DUF3558 domain-containing protein is the target, and a minibinder is designed against it.

Target sequence: MARRLQILLLLVAASLLPHGLMPEPAGAQVPPEQDAGWQSDVGGLRHFTGLRCPDMIGSFNRIKVIQGDAVSLAGCIYTGRDGITAVLRNHLETTGRREALTFSRSYKAAGFEPIKLSGAAASGTSFRTRSWTPTSLCETLWYFSGDQADYTLWLSYTLPTQEIEVGPAVAAFTRALASQN

Starting binder sequence: MSEEEKEEEEDKEILEEAKEIFFAIEDAGAQEKGFKDYSDYVKGFDPFETLANAAAIIQALMKKLRKERKA

A model of the two together, with the target as the first chain:
């Protein structure tokens, strides 16, 4: 009898948790440090660590930059057609494979289903996060080794409808990464 | 069905219930803020942070649900 009430109280408490850094009180500002270390470049932005984020990559438009952490130096979030999203991050040289392993472990720890996909996604690591008949949400991460940095590409997309967009997206981001050096 | 297989199937059911509860809560919060759902809302945030938060909540829900099934 009390179990339903306890679950409801947990539901209310969880819905009150802020996403990101802190609650959104009236008059709160986005921290200015999110843009720290970025400067204008022709047709894009450049981080002081060398990551270049064009305004557009293929059909994707940049919507946000992200600050680095202990393992990534910087990143950019892009959105494509029908809400497909891409996250491009640079990492210290030789660390991209470790980040791909961290991605896999984190999704497994959250209880999400690993899946095997074909085509361009076959070379990445993929997880299904939500399912509705006939669709599901999928997360796929690739890592790329570079001479002076490693990179990861993280796509979030809907199966089966956005599967056709994965190949063109990977191709466009791979070309953008070739321009990094 | 072996005892081990029964426990694995029960854990899978608990995990799916925990994920359903998690998304129900987070979708409602996202919609209150004017987004389509949780997946739409989190596109503007660092995915490593949102994944860590999701994992913590889902694990807490599973722990609670296991406890309730034994009561």

Nothing here is measured in a laboratory: the structures are computed, and the effect of each substitution is called from how a structure prediction model rates the interface.

### Trial 1: D27N and F48Y

This trial makes two substitutions in the starting design, D27N in helix 1 and F48Y in helix 3. Together they are predicted to be strongly harmful. In the reference, the binder's D27 forms a salt bridge with the target's R130, while F48 packs against R89 and W154. The variant has no reliably modelled pose, so its new contacts cannot be read. A likely factor is charge: asparagine is neutral and cannot keep the salt bridge to R130. The starting design remains the reference.

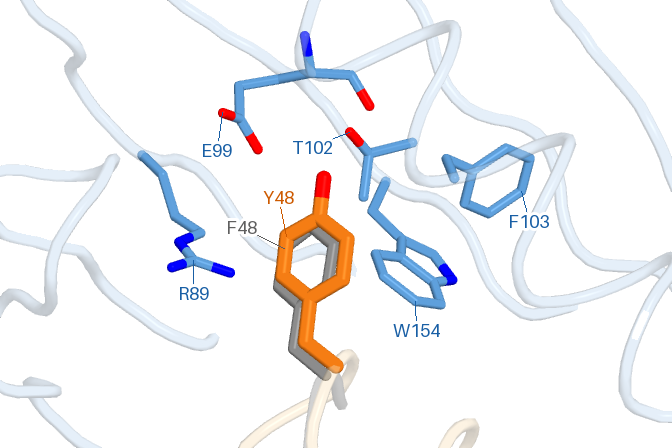
F48Y laid onto the earlier design's pose, with the old side chain in gray, the new one in orange and the target's R89, E99, T102, F103 and W154 in blue. Here and below, any dashes link polar atoms that lie close in one sampled model; the description keeps to bonds found in a majority of the models.

### Trial 2: D46Y and T50L

D46Y falls in the loop between helices 2 and 3, and T50L in helix 3. The predicted effect of the pair is negative. Before the change, the binder's D46 makes a salt bridge with the target's R89, although the target's D69, of like charge, is also close. T50 rests against H19. Where the new side chains settle is uncertain in the model. Tyrosine carries no negative charge to offer R89, which may explain part of the loss. Neither substitution is kept.

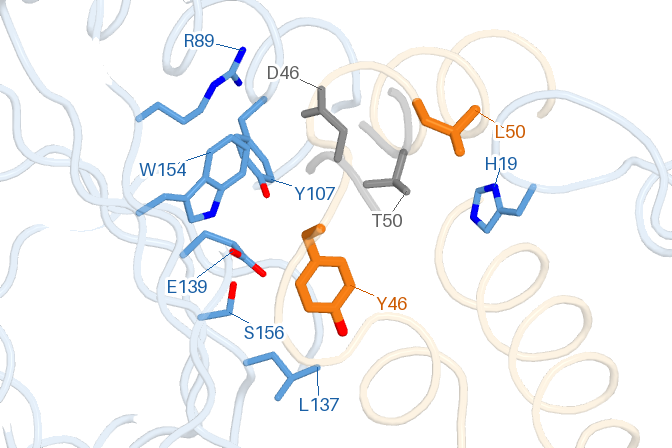
D46Y and T50L laid onto the earlier design's pose, near the target's H19, R89, Y107, L137, E139, W154 and S156.

### Trial 3: F23D and D46Q

Here the substitutions are F23D in helix 1 and D46Q in the loop. The modelled interface deteriorates badly. F23 of the reference packs on the target's F112 and R130, and D46 again supplies the salt bridge to R89. No dependable pose emerges for the variant. The likeliest problem is polarity, since F23D puts a small charged group where an aromatic ring had met F112. D46Q also gives up a charge, and the two effects cannot be separated. The reference is unchanged.

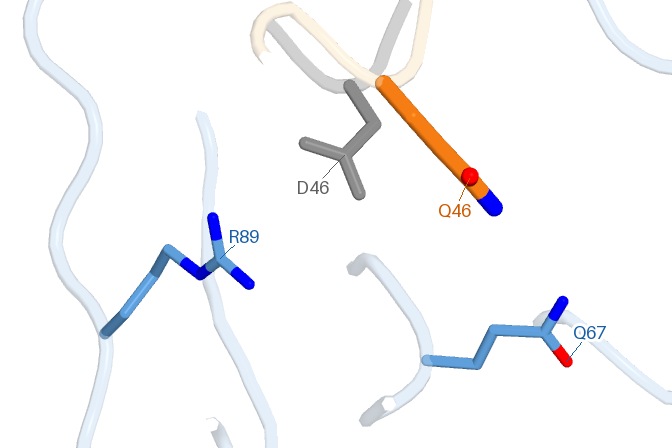
D46Q laid onto the earlier design's pose, with the target's Q67 and R89.

### Trial 4: F48L and Q59H

Both substitutions, F48L and Q59H, lie in helix 3. As a pair they are expected to hurt substantially. F48 packs on the target's R89 and W154, and the side chain of Q59 hydrogen-bonds to the backbone of A109. What replaces these contacts is unclear, because the variant is not placed with confidence. Leucine is smaller than phenylalanine and has no aromatic ring, so it probably covers R89 and W154 less well. The starting design is still the one to improve on.

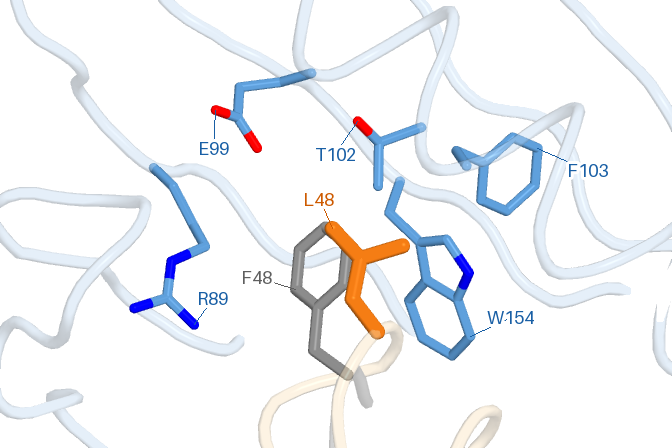
F48L beside the target's R89, E99, T102, F103 and W154.

### Trial 5: I25H and S39H

I25H changes helix 1, and S39H changes helix 2. This pair is predicted to stabilize the complex, by a plain margin. H25 still packs on the target's L11, as I25 did. S39 has only slight contact with R130 and L137, whereas H39 packs firmly on L137. Elsewhere in the binder, L51 gains contacts with F112 and F127, and A55 gains one with A109. The larger side chain at position 39 may contribute, though no variant tests it alone. Both histidines are carried forward into the new reference.

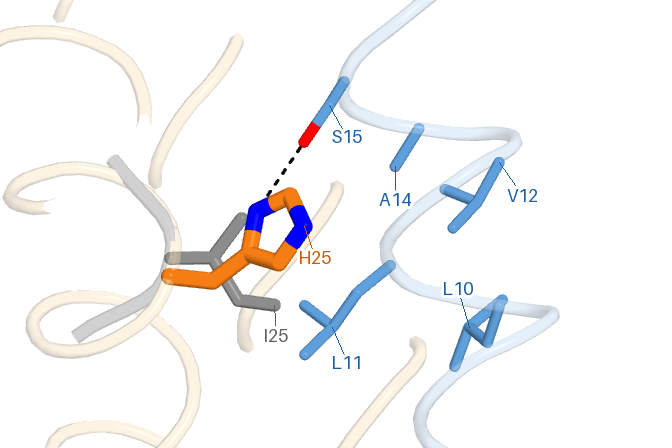
I25H near the target's L10, L11, V12, A14 and S15.

### Trial 6: V42K and F48Y

V42K in helix 2 is combined with F48Y in helix 3, a substitution already seen beside D27N in trial 1. This time the pair is predicted to be helpful, again plainly so. V42 has no steady partner on the target, but K42 forms a salt bridge with E139 and a hydrogen bond to S156. Y48, in contrast, gives up the contacts F48 had with R89, E99, L141 and W154, and packs on V71 instead. The new pairing of opposite charges at K42 plausibly outweighs that loss. Both substitutions join the reference.

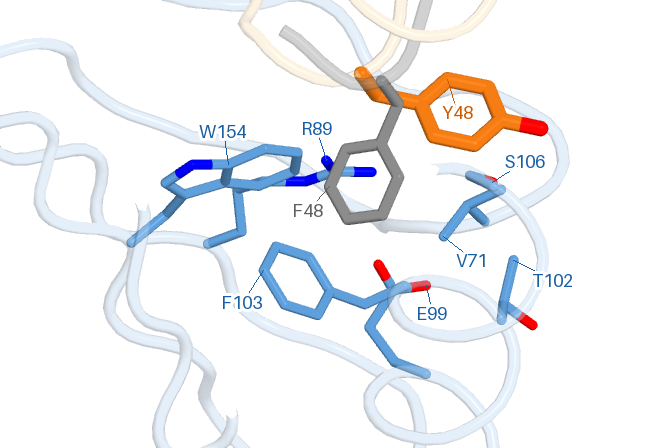
F48Y near the target's V71, R89, E99, T102, F103, S106 and W154.

### Trial 7: H39Y and K43Q

Two neighboring stretches of helix 2 change, through H39Y and K43Q. The modelled interface deteriorates. Y39 packs on the target's L137 just as H39 does, so the visible difference is at position 43. There, the side chain of K43 hydrogen-bonds to the backbone of G83 and packs on G83 and T85, while Q43 keeps only a hydrogen bond to T85. Glutamine is shorter and uncharged, and the lost contact with G83 is a reasonable suspect. The reference keeps H39 and K43.

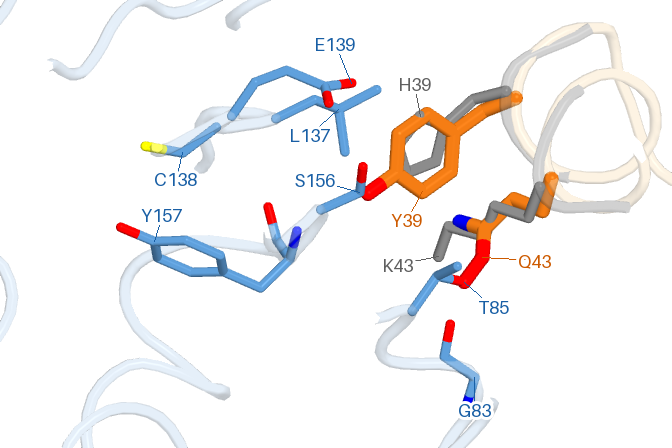
H39Y and K43Q near the target's G83, T85, L137, C138, E139, S156 and Y157.

### Trial 8: K43I and Y48D

K43I is in helix 2 and Y48D in helix 3. The pair is predicted to destabilize the complex severely. In the reference, K43 holds the backbone of G83 and packs on G83 and T85, and Y48 packs on V71, all on the target. The variant's own contacts are not modelled with confidence. Isoleucine has no polar group in its side chain, so it cannot replace the hydrogen bond to G83; Y48D adds a small charged group that may also hurt. Neither is carried forward.

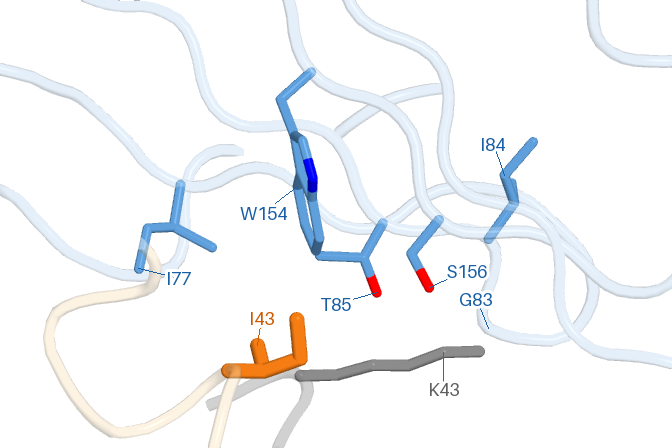
K43I beside the target's I77, G83, I84, T85, W154 and S156.

### Trial 9: E26M and F45K

This trial joins E26M in helix 1 with F45K in the loop after helix 2. Its predicted effect is strongly negative. Residue 26 has no steady contact with the target before or after. F45 packs on the target's M22, P23, E24 and P25, whereas K45 has little more than a passing contact with I77. The whole pose shifts, and L51 loses F112 and F127 while A55 loses A109. Replacing a hydrophobic ring with a charged chain probably weakens the loop's hold, but E26M cannot be cleared of blame. The reference stands.

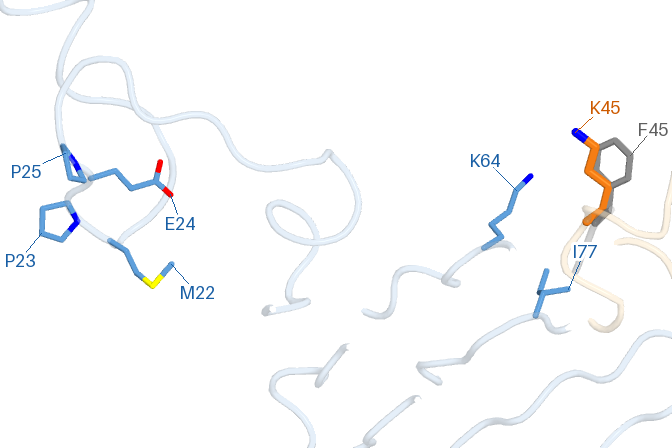
F45K near the target's M22, P23, E24, P25, K64 and I77.

### Trial 10: F23L and K42Y

F23L alters helix 1, and K42Y alters the lysine introduced into helix 2 in trial 6. Together they are expected to hurt a great deal. F23 packs on the target's F112, T129 and R130. K42 supplies the salt bridge to E139 and the hydrogen bond to S156. The model gives no clear picture of either new side chain at the interface. Tyrosine lacks the positive charge that pairs with E139, which offers one likely reason. The reference retains F23 and K42.

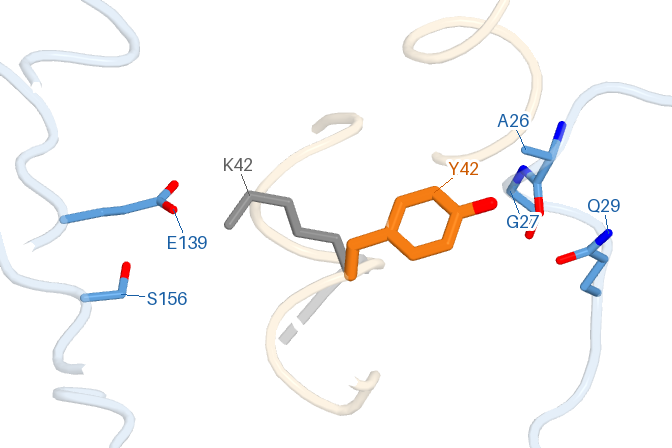
K42Y near the target's A26, G27, Q29, E139 and S156.

### Trial 11: H39F and Y48F

H39F in helix 2 accompanies Y48F in helix 3, which restores the starting residue at position 48. The pair is predicted to be harmful. Locally, the contacts look richer: F39 packs on the target's F112, T129, R130 and L137, and F48 returns to R89 and W154. D37 of the binder even gains a salt bridge with R130. Yet the pose shifts, F23 leaves R130, and K42 loses its salt bridge with E139. That lost charge pairing may account for some of the decline. Position 48 stays tyrosine in the reference.

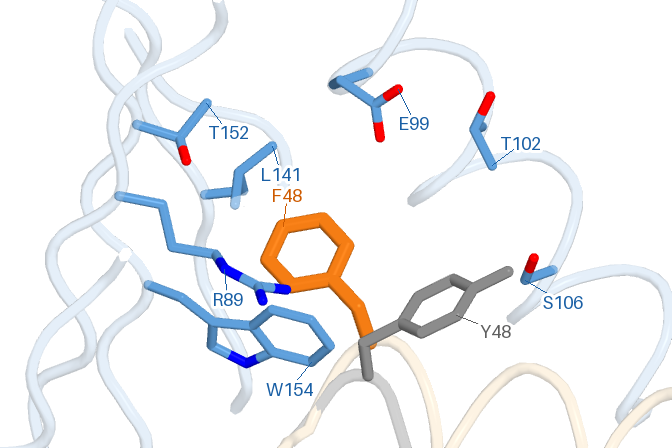
Y48F near the target's R89, E99, T102, S106, L141, T152 and W154.

### Trial 12: Y48F and K64E

Y48F is tried again, now with K64E near the end of helix 3. The modelled interface improves greatly. Y48 packs only on the target's V71, but F48 now packs on R89, H91, E99, F103, L141 and T152. Residue 64 exchanges contacts with L10 and A13 for I7 and L10. The pose shifts as well: L51 gains F103 but loses F127 and W154, A55 gains S106, and I57 gains A14. A purely hydrophobic ring suits F103 and L141, which may help, though trial 11 shows that Y48F does not guarantee a gain. Both substitutions are carried forward.

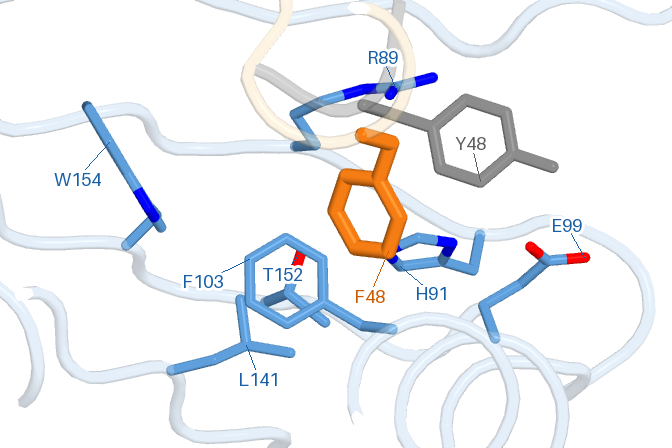
Y48F near the target's R89, H91, E99, F103, L141, T152 and W154.

### Trial 13: F23L and E64H

F23L returns in helix 1, this time with E64H in helix 3. The predicted effect is negative. L23 still packs on the target's F112 but loses R130, and H64 keeps L10 while exchanging I7 for Q6. K19 gains F112 and H39 gains T129. F48 gains W154 but loses E99, F103 and T152. Leucine's smaller, non-aromatic side chain could explain the missing contact with R130, but the share due to E64H is unknown. The reference does not change.

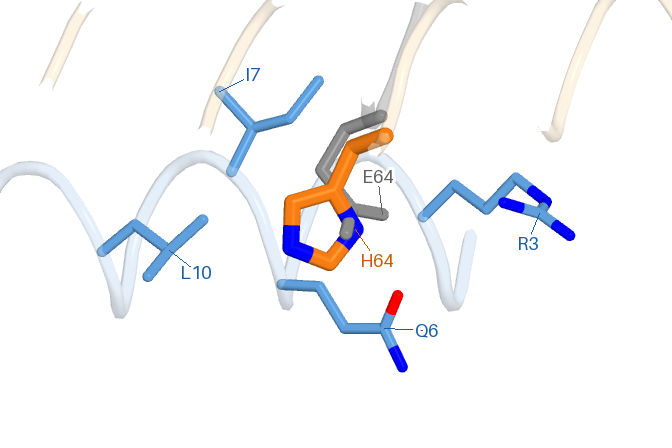
E64H near the target's R3, Q6, I7 and L10.

### Trial 14: D46H and F48M

D46H changes the loop, and F48M changes helix 3. The pair is predicted to be very harmful. D46 packs on the target's I66 and R89 and forms a salt bridge with R89. H46 keeps I66 and gains hydrogen bonds to D69 and the backbone of Q67, but loses R89. M48 packs only on W154, leaving the broad set of contacts that F48 makes. L51 also loses F103, and A55 loses S106. Methionine has no aromatic ring, a probable handicap here, and the new hydrogen bonds do not compensate. Both original residues stay.

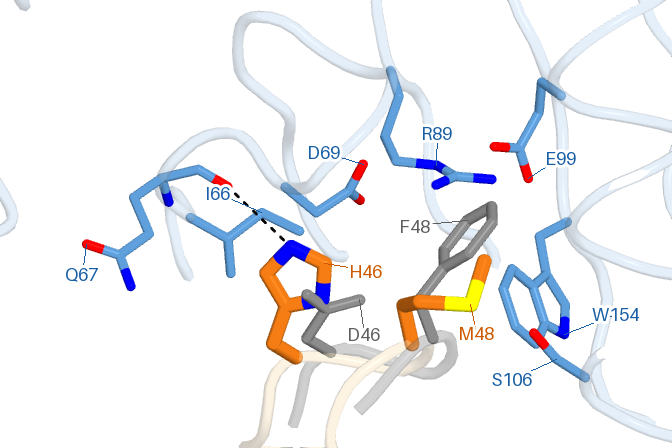
F48M and D46H near the target's I66, Q67, D69, R89, E99, S106 and W154.

### Trial 15: E64D and E68V

Both substitutions, E64D and E68V, sit toward the end of helix 3. They are predicted to be harmless, leaving the complex about as it was. D64 keeps the target's L10 but loses I7, in line with its shorter side chain. V68 keeps R3 and gains Q6, but gives up the salt bridge E68 makes with R4. I57 also loses A14. The contacts alone do not explain why these losses cost so little. With no gain to justify a change, the reference keeps both glutamates.

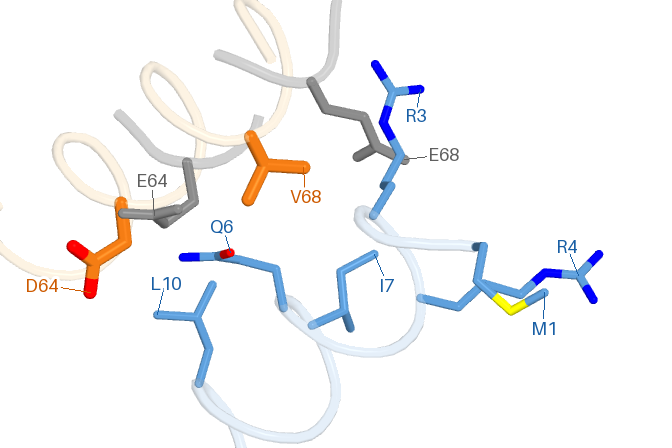
E68V and E64D near the target's M1, R3, R4, Q6, I7 and L10.

### Trial 16: F23D and H25I

Helix 1 takes both substitutions, F23D and H25I, the second undoing a change from trial 5. The complex is predicted to be strongly destabilized. D23 forms a salt bridge with the target's R130 but no longer packs on F112. H25 packs on L11 and hydrogen-bonds to S15, whereas I25 has no steady contact. The pose shifts, F48 loses H91, and D46 comes close to the like-charged D69. The salt bridge from D23 evidently does not offset the other changes, perhaps because the hydrophobic contact with F112 is gone. F23 and H25 remain.

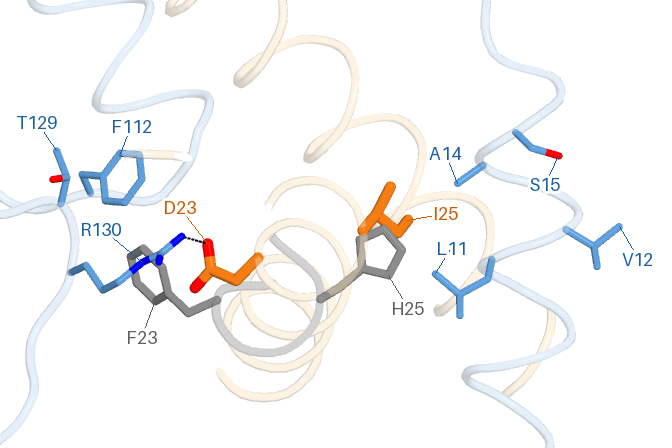
F23D and H25I near the target's L11, V12, A14, S15, F112, T129 and R130.

### Trial 17: E26K and N53G

E26K is in helix 1 and N53G in helix 3. Their combined effect is predicted to be severely negative. K26 gains a hydrogen bond to the backbone of the target's A14, where E26 had no steady contact. N53 has only slight contact with L17 and P18, and G53 has none. More notably, F48 loses H91, E99 and F103 while gaining W154. These contacts do not show which substitution disturbs F48, and the local changes alone seem too modest to explain the result. Neither is adopted.

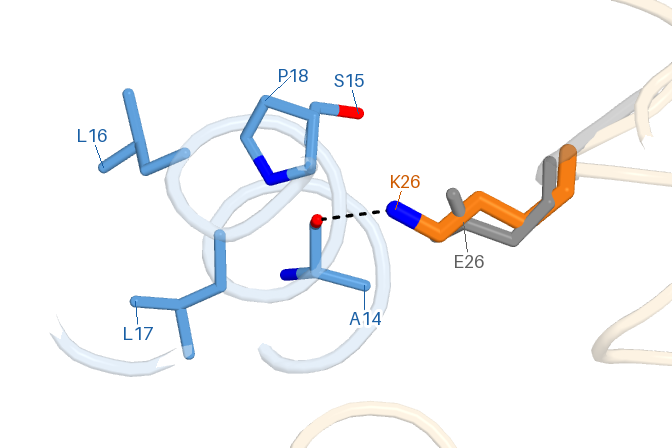
E26K near the target's A14, S15, L16, L17 and P18.

### The final design

The best design is the one reached in trial 12. It differs from the start by I25H, S39H, V42K and K64E, with position 48 back to phenylalanine, and its modelled interface is far better than the starting one.

Final binder sequence: MSEEEKEEEEDKEILEEAKEIFFAHEDAGAQEKGFKDYHDYKKGFDPFETLANAAAIIQALMKELRKERKA

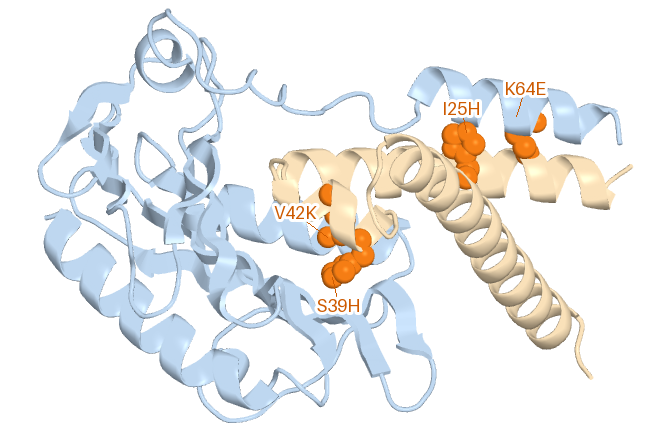
The whole final complex, with the target in pale blue, the binder in pale orange and the side chains that differ from the start as orange spheres.

### What this target favors in a binder

The predictions favor aromatic side chains at two binder positions. F23 meets the target's F112 and R130, and both leucine and aspartate there accompany losses. F48 covers a surface that includes R89, F103 and L141; leucine, methionine and aspartate all appear in strongly harmful pairs. Tyrosine at 48 gives mixed results, and so does the return to phenylalanine, so the surroundings matter too. In the loop, a hydrophobic F45 appears preferable to lysine.

Charge should complement the target. Acids suit D27, facing R130, and D46, facing R89; no replacement tried at either position helps. Lysine suits position 42, opposite E139, and position 43, where it reaches the backbone of G83. Histidine is the best residue tried at 25 and 39, though keeping contact with L137 is not enough to make tyrosine or phenylalanine succeed at 39. Toward the end of helix 3, the pair of E64D and E68V is tolerated, while histidine at 64 appears only in a harmful pair.

The main things to avoid are small or charged replacements for F23 and F48, and neutral ones for the charged residues that pair with the target. E26 also deserves caution: it lacks a steady contact, yet both trials that change it do badly. Because every trial changes two residues at once, these lessons describe positions under suspicion rather than isolated effects, and all of them remain predictions.